# Side-chain replacements in a minibinder against a PadR-domain protein

The starting design was a 65-residue, three-helix minibinder modelled against a Bacteroidota transcription regulator containing a PadR N-terminal domain.

Target sequence: MDVNNVKSQMRKGMLEYCIMLLLHKEPAYASDIIQKLKEAKLIVVEGTLYPLLTRLKNDDLLSYEWIESTQGPPRKYYKLTPKGEVFLGELEVSWRELNETVNHIANY

Starting design: MSIERMRARLARLTPTMRRIFLSVSYPLFVRFLARALRSGRLSRREVRRLLREWLRMQAEAAKND

Backbone model:
């Protein structure tokens, strides 16, 4: 097992989660996603972001539509799908359950 | 939550969904293991085995990219 590869995969999984959280709040262009991640101290370039968006789309966790632009070619406008919303809720429940178990043990 | 219950839950997820779940849960899982070790509920060997298994599941989830 390559420890550096595992760390890279964990970073990707965390980024995918953050992308879903952002799109849960509002749809966005990739440039908006990059900016919002930067505001949260997560520096992500397009070369890292686009593969993550593609995987999420292929799993039907997000979708997009093409939006015309007066300043260039059409741009993808991403949003969370109903499946993505359900999964995000399941993650939050699972996270809360684990956190409660840890906190319970801490209060012994 | 037992490791067996977690494995069953993960089996229902796509590789992408597994990566997300394991990545988000990892910090809490590590805290759980540390506290279980300190309290004596788990041995060092058991903690090492569980951590190795968690990381293996993460690596396996990534292979289907």
């Amino acid at each position: 097992m390559d420890v550096n590869n595992v760390k890279s995969q964990m970073r990707k999984g965390m980024l995918e989660y953050c992308i879903m959280l952002l799109l849960h709040k509002e749809p966005a262009y990739a440039s908006d996603i990059i900016q919002k991640l930067k505001e949260a101290k997560l520096i992500v370039v397009e070369g890292t972001l686009y593969p993550l968006l593609t995987r999420l789309k292929n799993d039907d966790l997000l979708s997009y539509e093409w939006i015309e632009s007066t300043q260039g070619p059409p741009r993808k406008y991403y949003k969370l799908t109903p499946k993505g919303e359900v999964f995000l809720g399941e993650l939050e429940v699972s996270w809360r359950e684990l956190n409660e178990t840890v906190n319970h043990i801490a209060n012994y | 939550m037992s490791i067996e219950r977690m494995r069953a839950r993960l089996a229902r997820l796509t590789p992408t969904m597994r990566r997300i779940f394991l990545s988000v849960s990892y910090p809490l899982f590590v805290r759980f293991l540390a506290r279980a070790l300190r309290s004596g509920r788990l041995s060092r060997r058991e903690v090492r085995r569980l951590l190795r298994e968690w990381l293996r599941m993460q690596a396996e989830a990534a292979k289907n990219d």

The binder's second helix supplied most of the interface, running from target Glu16 and Phe87 past Trp95 and Leu98 to Val102 and Ile105. Its first helix reached target Ser94, and its third lay against target Gln9 and Met10. All structures were predicted, and every binding outcome was inferred from them rather than measured.

Each candidate was made from the best design so far, called the reference, and displaced it only if predicted to bind better.

## M17Q/F32Y

Binder Met17 lay against target Leu61 and Phe87, and binder Phe32 against target Thr101 and Ile105. Carrying M17Q/F32Y, the binder was predicted to interact far more strongly than the starting design, and it became the reference.

The glutamine kept only Phe87, while the tyrosine kept both partners. Backbone hydrogen bonds appeared from binder Met1 to target Thr101 and from binder Pro15 to target Arg55. These may have helped, but neither replacement could be credited alone.

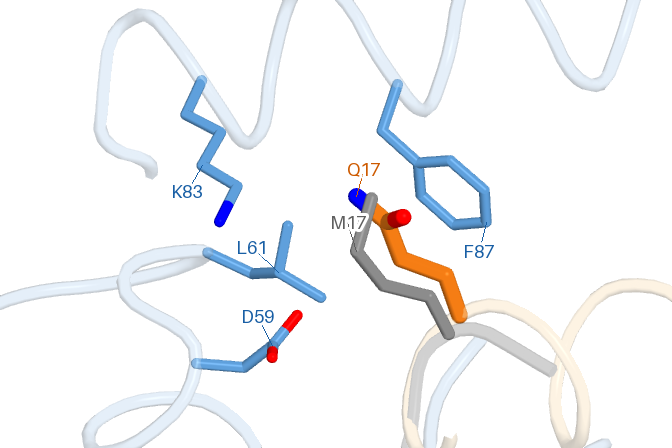
M17Q beside target Leu61 and Phe87, with the old side chain gray, the new one orange and target residues blue. Dashes in these pictures mark polar contacts in a single prediction; the discussion ignores those that don't recur across predictions.

## R9L/L28R/A34S

Binder Arg9 formed a hydrogen bond with target Ser94 and a salt bridge with Glu97. Binder Leu28 rested on target Trp95, Leu98 and Asn99, while binder Ala34 had no stable partner. With the reference as the baseline, R9L/L28R/A34S sharply lowered predicted affinity.

The new leucine only grazed Ser94, the arginine retained just Trp95, and the serine stayed unengaged. Lost polar bonds and a charge on a largely hydrophobic patch were both plausible causes.

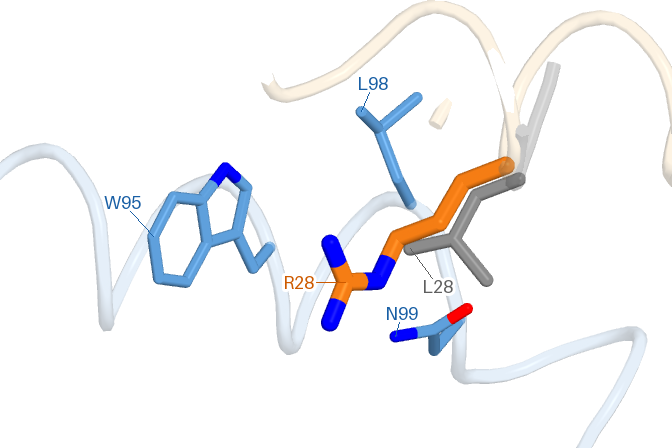
L28R beside target Trp95, Leu98 and Asn99.

## S23W/A62E/D65K

Binder Ser23 sat against target Gly13 and hydrogen-bonded to the Met10 backbone. Binder Ala62 touched target Gln9, and binder Asp65 paired with target Arg55. Introducing S23W/A62E/D65K brought a large decline in predicted binding.

No reliable arrangement of the complex emerged. Tryptophan may have been too bulky beside Gly13, and lysine may have repelled Arg55.

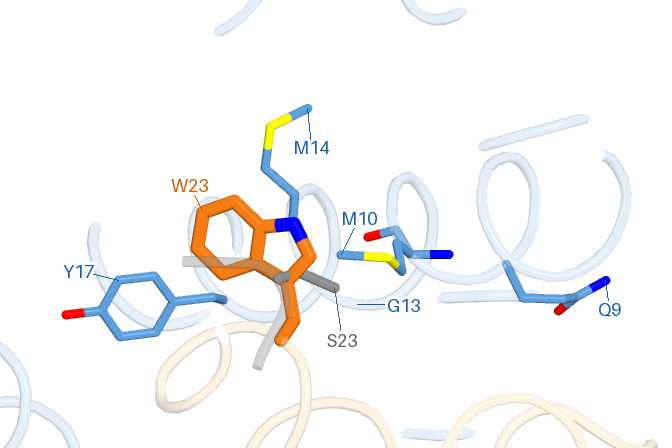
S23W beside target Met10, Gly13 and Met14.

## Q17M/L28P/R31L

Binder Gln17 touched target Phe87, binder Leu28 the target's Trp95 patch, and binder Arg31 target Val102. With Q17M/L28P/R31L, the modelled interaction was far weaker than that of the reference.

Methionine added target Lys83 and leucine kept Val102, but proline lost target Asn99, and binder Pro15 and Thr16 released target Arg55. Proline, which lacks a backbone amide hydrogen, probably disturbed the second helix.

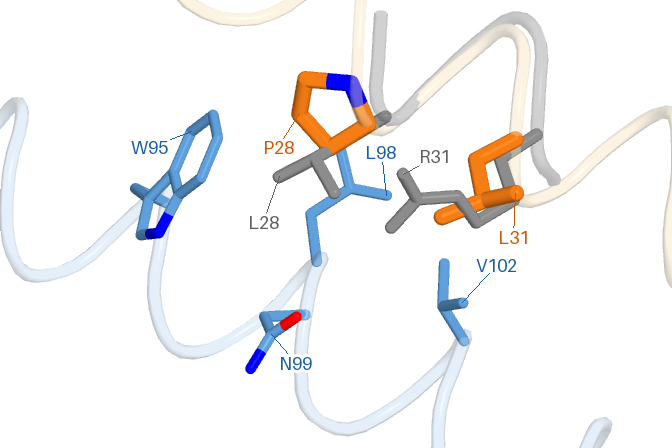
L28P/R31L beside target Trp95, Leu98, Asn99 and Val102.

## Q17M/L28H/A61V

Binder Gln17 and Leu28 met the target around Phe87 and Trp95, respectively, and the backbone of binder Ala61 hydrogen-bonded to target Arg55. Relative to the reference, Q17M/L28H/A61V lowered computed affinity.

Histidine stayed on the patch and hydrogen-bonded to target Asn99, methionine added target Leu61 and Lys83, and valine skimmed target Gln9. Losing the backbone bonds of binder Met1, Pro15 and Ala61 may have outweighed these gains.

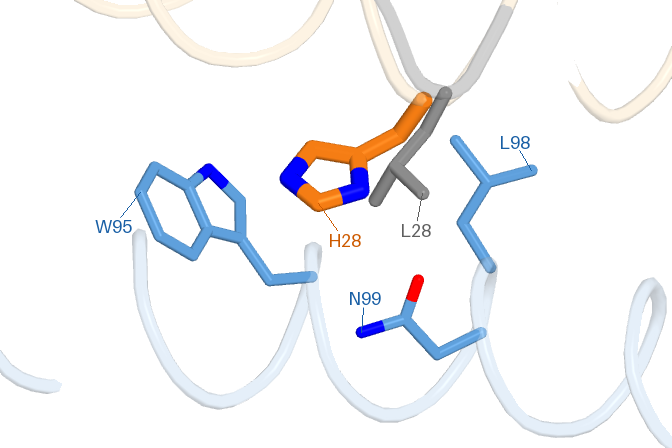
L28H beside target Trp95, Leu98 and Asn99.

## T14S/Q17M/L28P

Binder Thr14 touched and hydrogen-bonded to target Asp59, while binder Gln17 and Leu28 held target Phe87 and the Trp95 patch. T14S/Q17M/L28P produced a decline in predicted binding.

Serine preserved the hydrogen bond and methionine again spread to target Leu61 and Lys83, but proline gave up target Asn99. Helix strain and the lost backbone bonds of binder Met1 and Pro15 were possible causes.

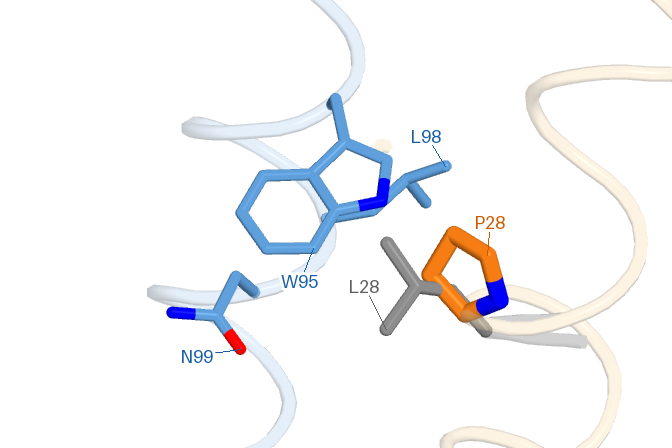
L28P beside target Trp95, Leu98 and Asn99.

## T16R/V24I/A62V

Binder Thr16 hydrogen-bonded to target Arg55 and touched Asp59. Binder Val24 met target Met14 and Tyr17, and binder Ala62 met target Gln9. Carrying T16R/V24I/A62V, the candidate was predicted to bind far more weakly than the reference.

Its placement was too uncertain to assign contacts. Repulsion from Arg55 or crowding by the larger side chains could have contributed.

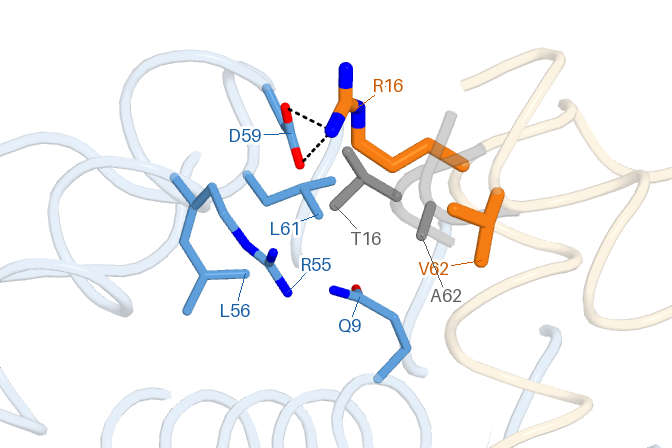
T16R/A62V beside target Gln9, Arg55 and Asp59.

## R9M/V24Y

Binder Arg9 engaged target Ser94 and Glu97, and binder Val24 lay on target Met14 and Tyr17. Against the reference, R9M/V24Y reduced expected affinity.

Tyrosine reached target Tyr17, Leu91 and Trp95, but binder Phe21 lost Ser94, which the methionine only brushed. The aromatic contacts apparently did not make up for the arginine's polar bonds.

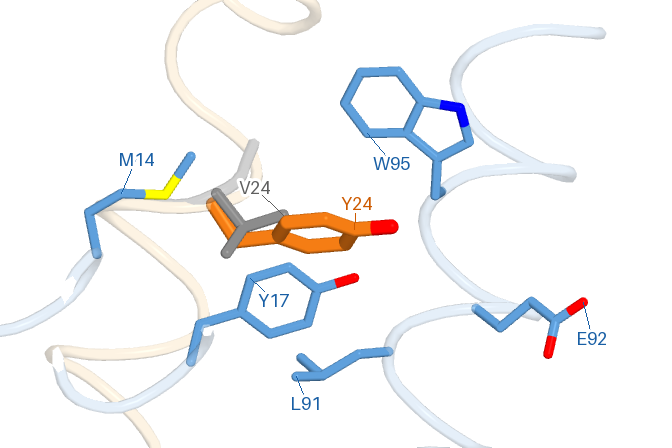
V24Y beside target Met14, Tyr17, Leu91 and Trp95.

## T14S/Q17M/R52G

Binder Thr14 and Gln17 contacted target Asp59 and Phe87, respectively, while binder Arg52 scarcely reached target Met1. Introducing T14S/Q17M/R52G led to poorer predicted binding.

Serine kept its bond, methionine added target Leu61 and Lys83, and glycine remained peripheral. As in every candidate restoring binder Met17, the backbone bond from binder Pro15 disappeared, which suggested that glutamine suited this site better. Glycine may also have loosened the third helix.

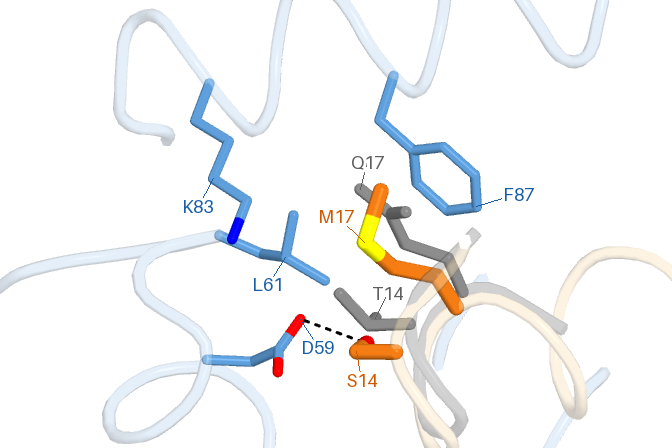
T14S/Q17M beside target Asp59, Leu61, Lys83 and Phe87.

## M6I/T14S/R35Y

Binder Met6 grazed target Leu98, binder Thr14 bonded to target Asp59, and binder Arg35 lay over target Val102 and Ala106. With M6I/T14S/R35Y, the modelled interaction was stronger, and this candidate became the reference.

Isoleucine remained marginal and serine kept the hydrogen bond, while tyrosine added target Ile105. An aromatic ring plausibly covered this nonpolar surface better, although its contribution was not isolated.

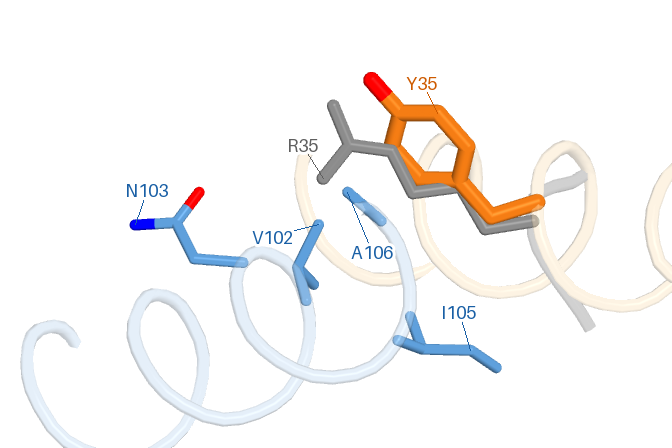
R35Y beside target Val102, Ile105 and Ala106.

## R9L/L28A/K63E

Binder Arg9 held target Ser94 and Glu97, binder Leu28 covered the target's Trp95 patch, and binder Lys63 made no lasting contact. With the reference as the baseline, R9L/L28A/K63E lowered predicted affinity.

Leucine lost the polar bonds, alanine only skimmed target Leu98, Asn99 and Val102, and glutamate stayed free. Binder Arg5 took over the Glu97 salt bridge, seemingly without offsetting these losses.

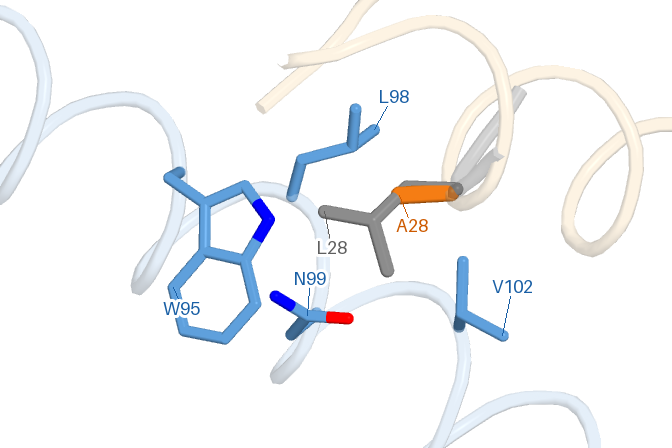
L28A beside target Trp95, Leu98, Asn99 and Val102.

## S14R/F21A/L28V

Binder Ser14 bonded to target Asp59, while binder Phe21 and Leu28 rested on target Leu91 and the Trp95 patch. S14R/F21A/L28V brought a steep decline in computed binding.

The binder could not be placed reliably. Shrinking two hydrophobic side chains may have hollowed out the interface, and arginine may have fitted poorly in the serine's place.

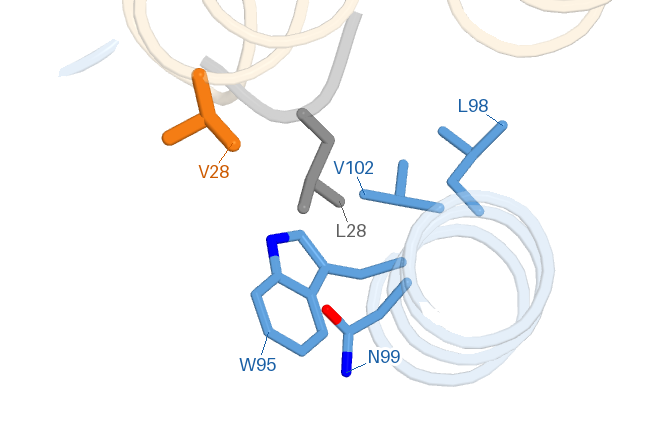
L28V, laid onto the earlier design's pose, beside target Trp95, Leu98 and Asn99.

## R9Y/T16R/V24F

Binder Arg9 engaged target Ser94 and Glu97, binder Thr16 target Arg55 and Asp59, and binder Val24 target Met14 and Tyr17. Carrying R9Y/T16R/V24F, the binder formed a far weaker predicted interaction than the reference.

No dependable geometry was available to explain this. Tyrosine could not have kept the salt bridge, and the other replacements may have crowded their sites.

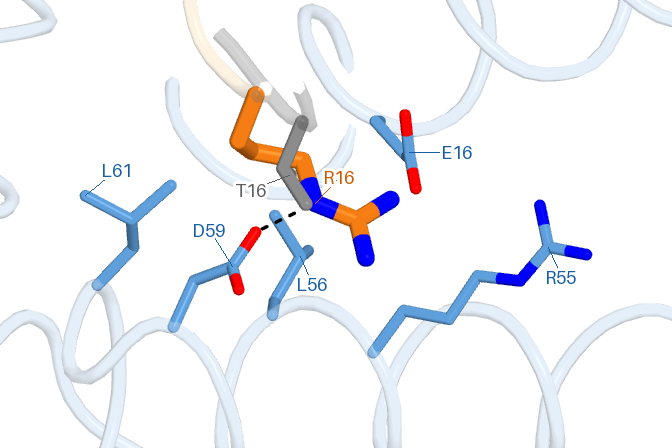
T16R beside target Arg55, Leu56 and Asp59.

## L13F/S25L/Q58H

Binder Leu13 touched target Phe87, binder Ser25 hardly reached target Leu98, and binder Gln58 met target Val6 and Met10. Relative to the reference, L13F/S25L/Q58H raised predicted affinity, and all three replacements were carried forward.

Phenylalanine added target Glu90, leucine settled on target Ser94 and Trp95, and histidine lay on target Gln9 and Met10. Broader packing probably outweighed the hydrogen bonds lost by binder Thr16 and Arg19, though no replacement was tested alone.

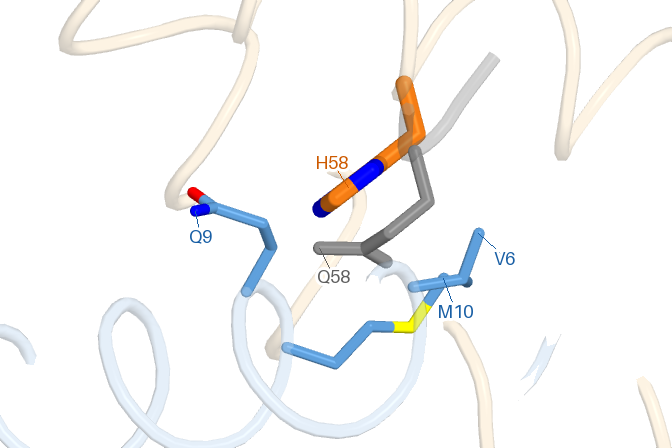
Q58H beside target Val6, Gln9 and Met10.

## I20L/S23T

Binder Ile20 contacted target Glu16, Met20 and Phe87, and binder Ser23 contacted target Met10 and Gly13. Introducing I20L/S23T gave no appreciable shift in predicted binding, so the reference stood.

Leucine traded Met20 for Gly13, and threonine added target Met14. Both sites appeared to tolerate conservative changes.

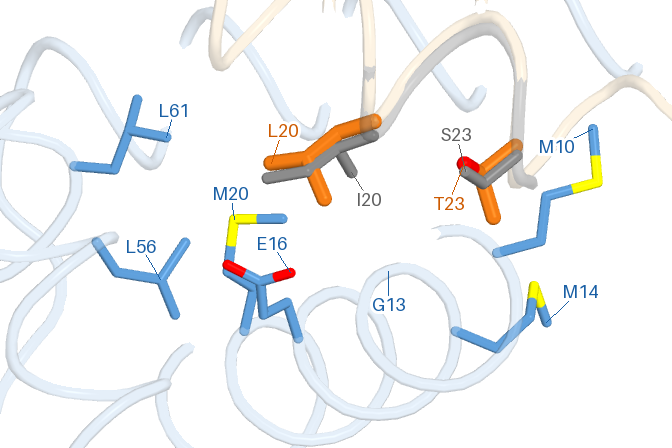
I20L/S23T beside target Met10, Gly13, Met14, Glu16 and Met20.

## F29M/D65L

Binder Phe29 brushed target Leu98, and binder Asp65 formed a salt bridge with target Arg55. With F29M/D65L, the modelled interaction roughly matched that of the reference, which was retained.

Methionine remained marginal, while leucine touched Arg55 without pairing charges. The terminal salt bridge may have mattered little, or new contacts, including a hydrogen bond from binder Arg19 to target Gln9, may have compensated.

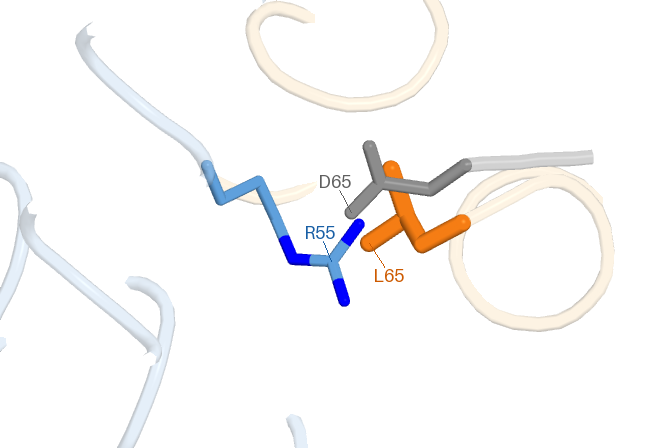
D65L beside target Arg55.

## Y26F/Y35R/R49E

Binder Tyr26 lay on target Met10, binder Tyr35 covered target Val102, Ile105 and Ala106, and binder Arg49 had no regular partner. Y26F/Y35R/R49E kept expected affinity near the reference baseline and was not adopted.

Phenylalanine kept Met10, arginine lost Ile105, and glutamate remained unengaged. This suggested that binder Tyr35 was dispensable here and cautioned against crediting it alone for the earlier gain.

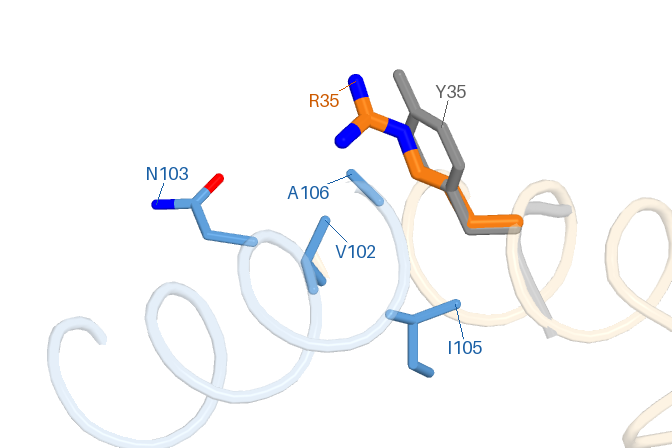
Y35R beside target Val102, Ile105 and Ala106.

## R9A/T16R/Q17L

Binder Arg9 bonded to target Ser94 and Glu97, binder Thr16 touched target Asp59, and binder Gln17 met target Leu61 and Phe87. Introducing R9A/T16R/Q17L brought a decline in predicted binding.

Leucine kept both partners, but alanine lost contact, leaving Glu97 to binder Arg5. The new arginine paired with Asp59 while approaching the positively charged target Arg55. That repulsion and the loss of binder Arg9 were plausible causes.

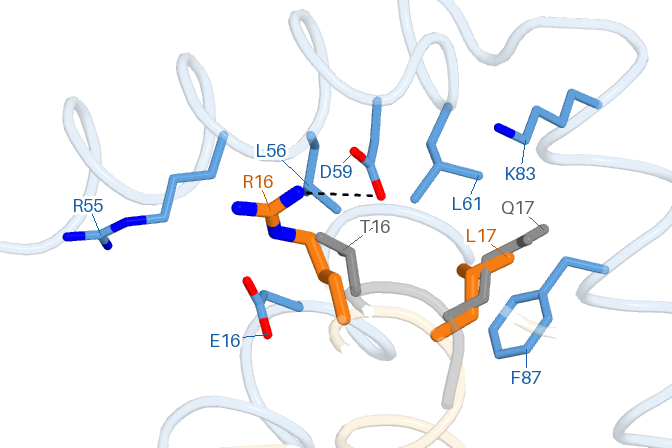
T16R/Q17L beside target Arg55, Asp59, Leu61 and Phe87.

## The final design and what the target favored

The best design carried M6I/L13F/T14S/M17Q/S25L/F32Y/R35Y/Q58H. It had a confidently modelled interface and was predicted to bind far better than the starting design.

Final design: MSIERIRARLARFSPTQRRIFLSVLYPLFVRYLAYALRSGRLSRREVRRLLREWLRMHAEAAKND

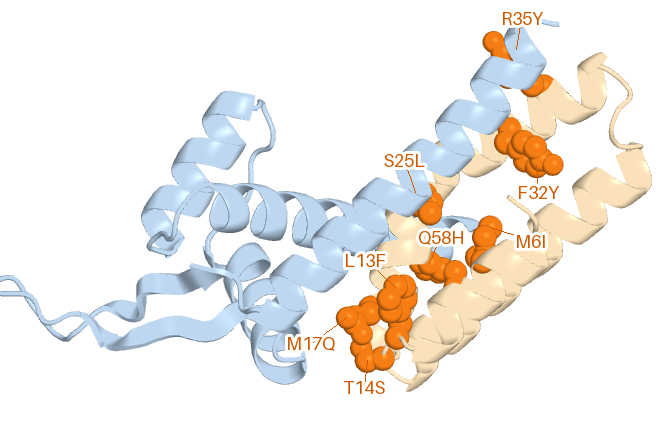
The final complex, with the target pale blue, the binder pale orange and side chains that differ from the start as orange spheres.

The predictions favored an unbroken second helix with a broad hydrophobic face. Binder Phe21, Leu25 and Leu28 covered the target from Leu91 to Asn99, binder Tyr32 and the more replaceable Tyr35 extended to target Ile105, and binder Phe13 and Ile20 met target Phe87. Compact side chains appeared to suit the surface around target Gly13 and Tyr17: serine or threonine at binder position 23 and valine at 24.

Among polar residues, the predictions favored binder Arg9 against target Ser94 and Glu97, small hydroxyl side chains at binder positions 14 and 16 beside target Asp59, and glutamine at binder position 17. They disfavored every candidate that replaced binder Arg9 or Leu28, enlarged Val24, or placed arginine at 16 or tryptophan at 23. These are the changes to avoid, although each was tested only alongside other replacements.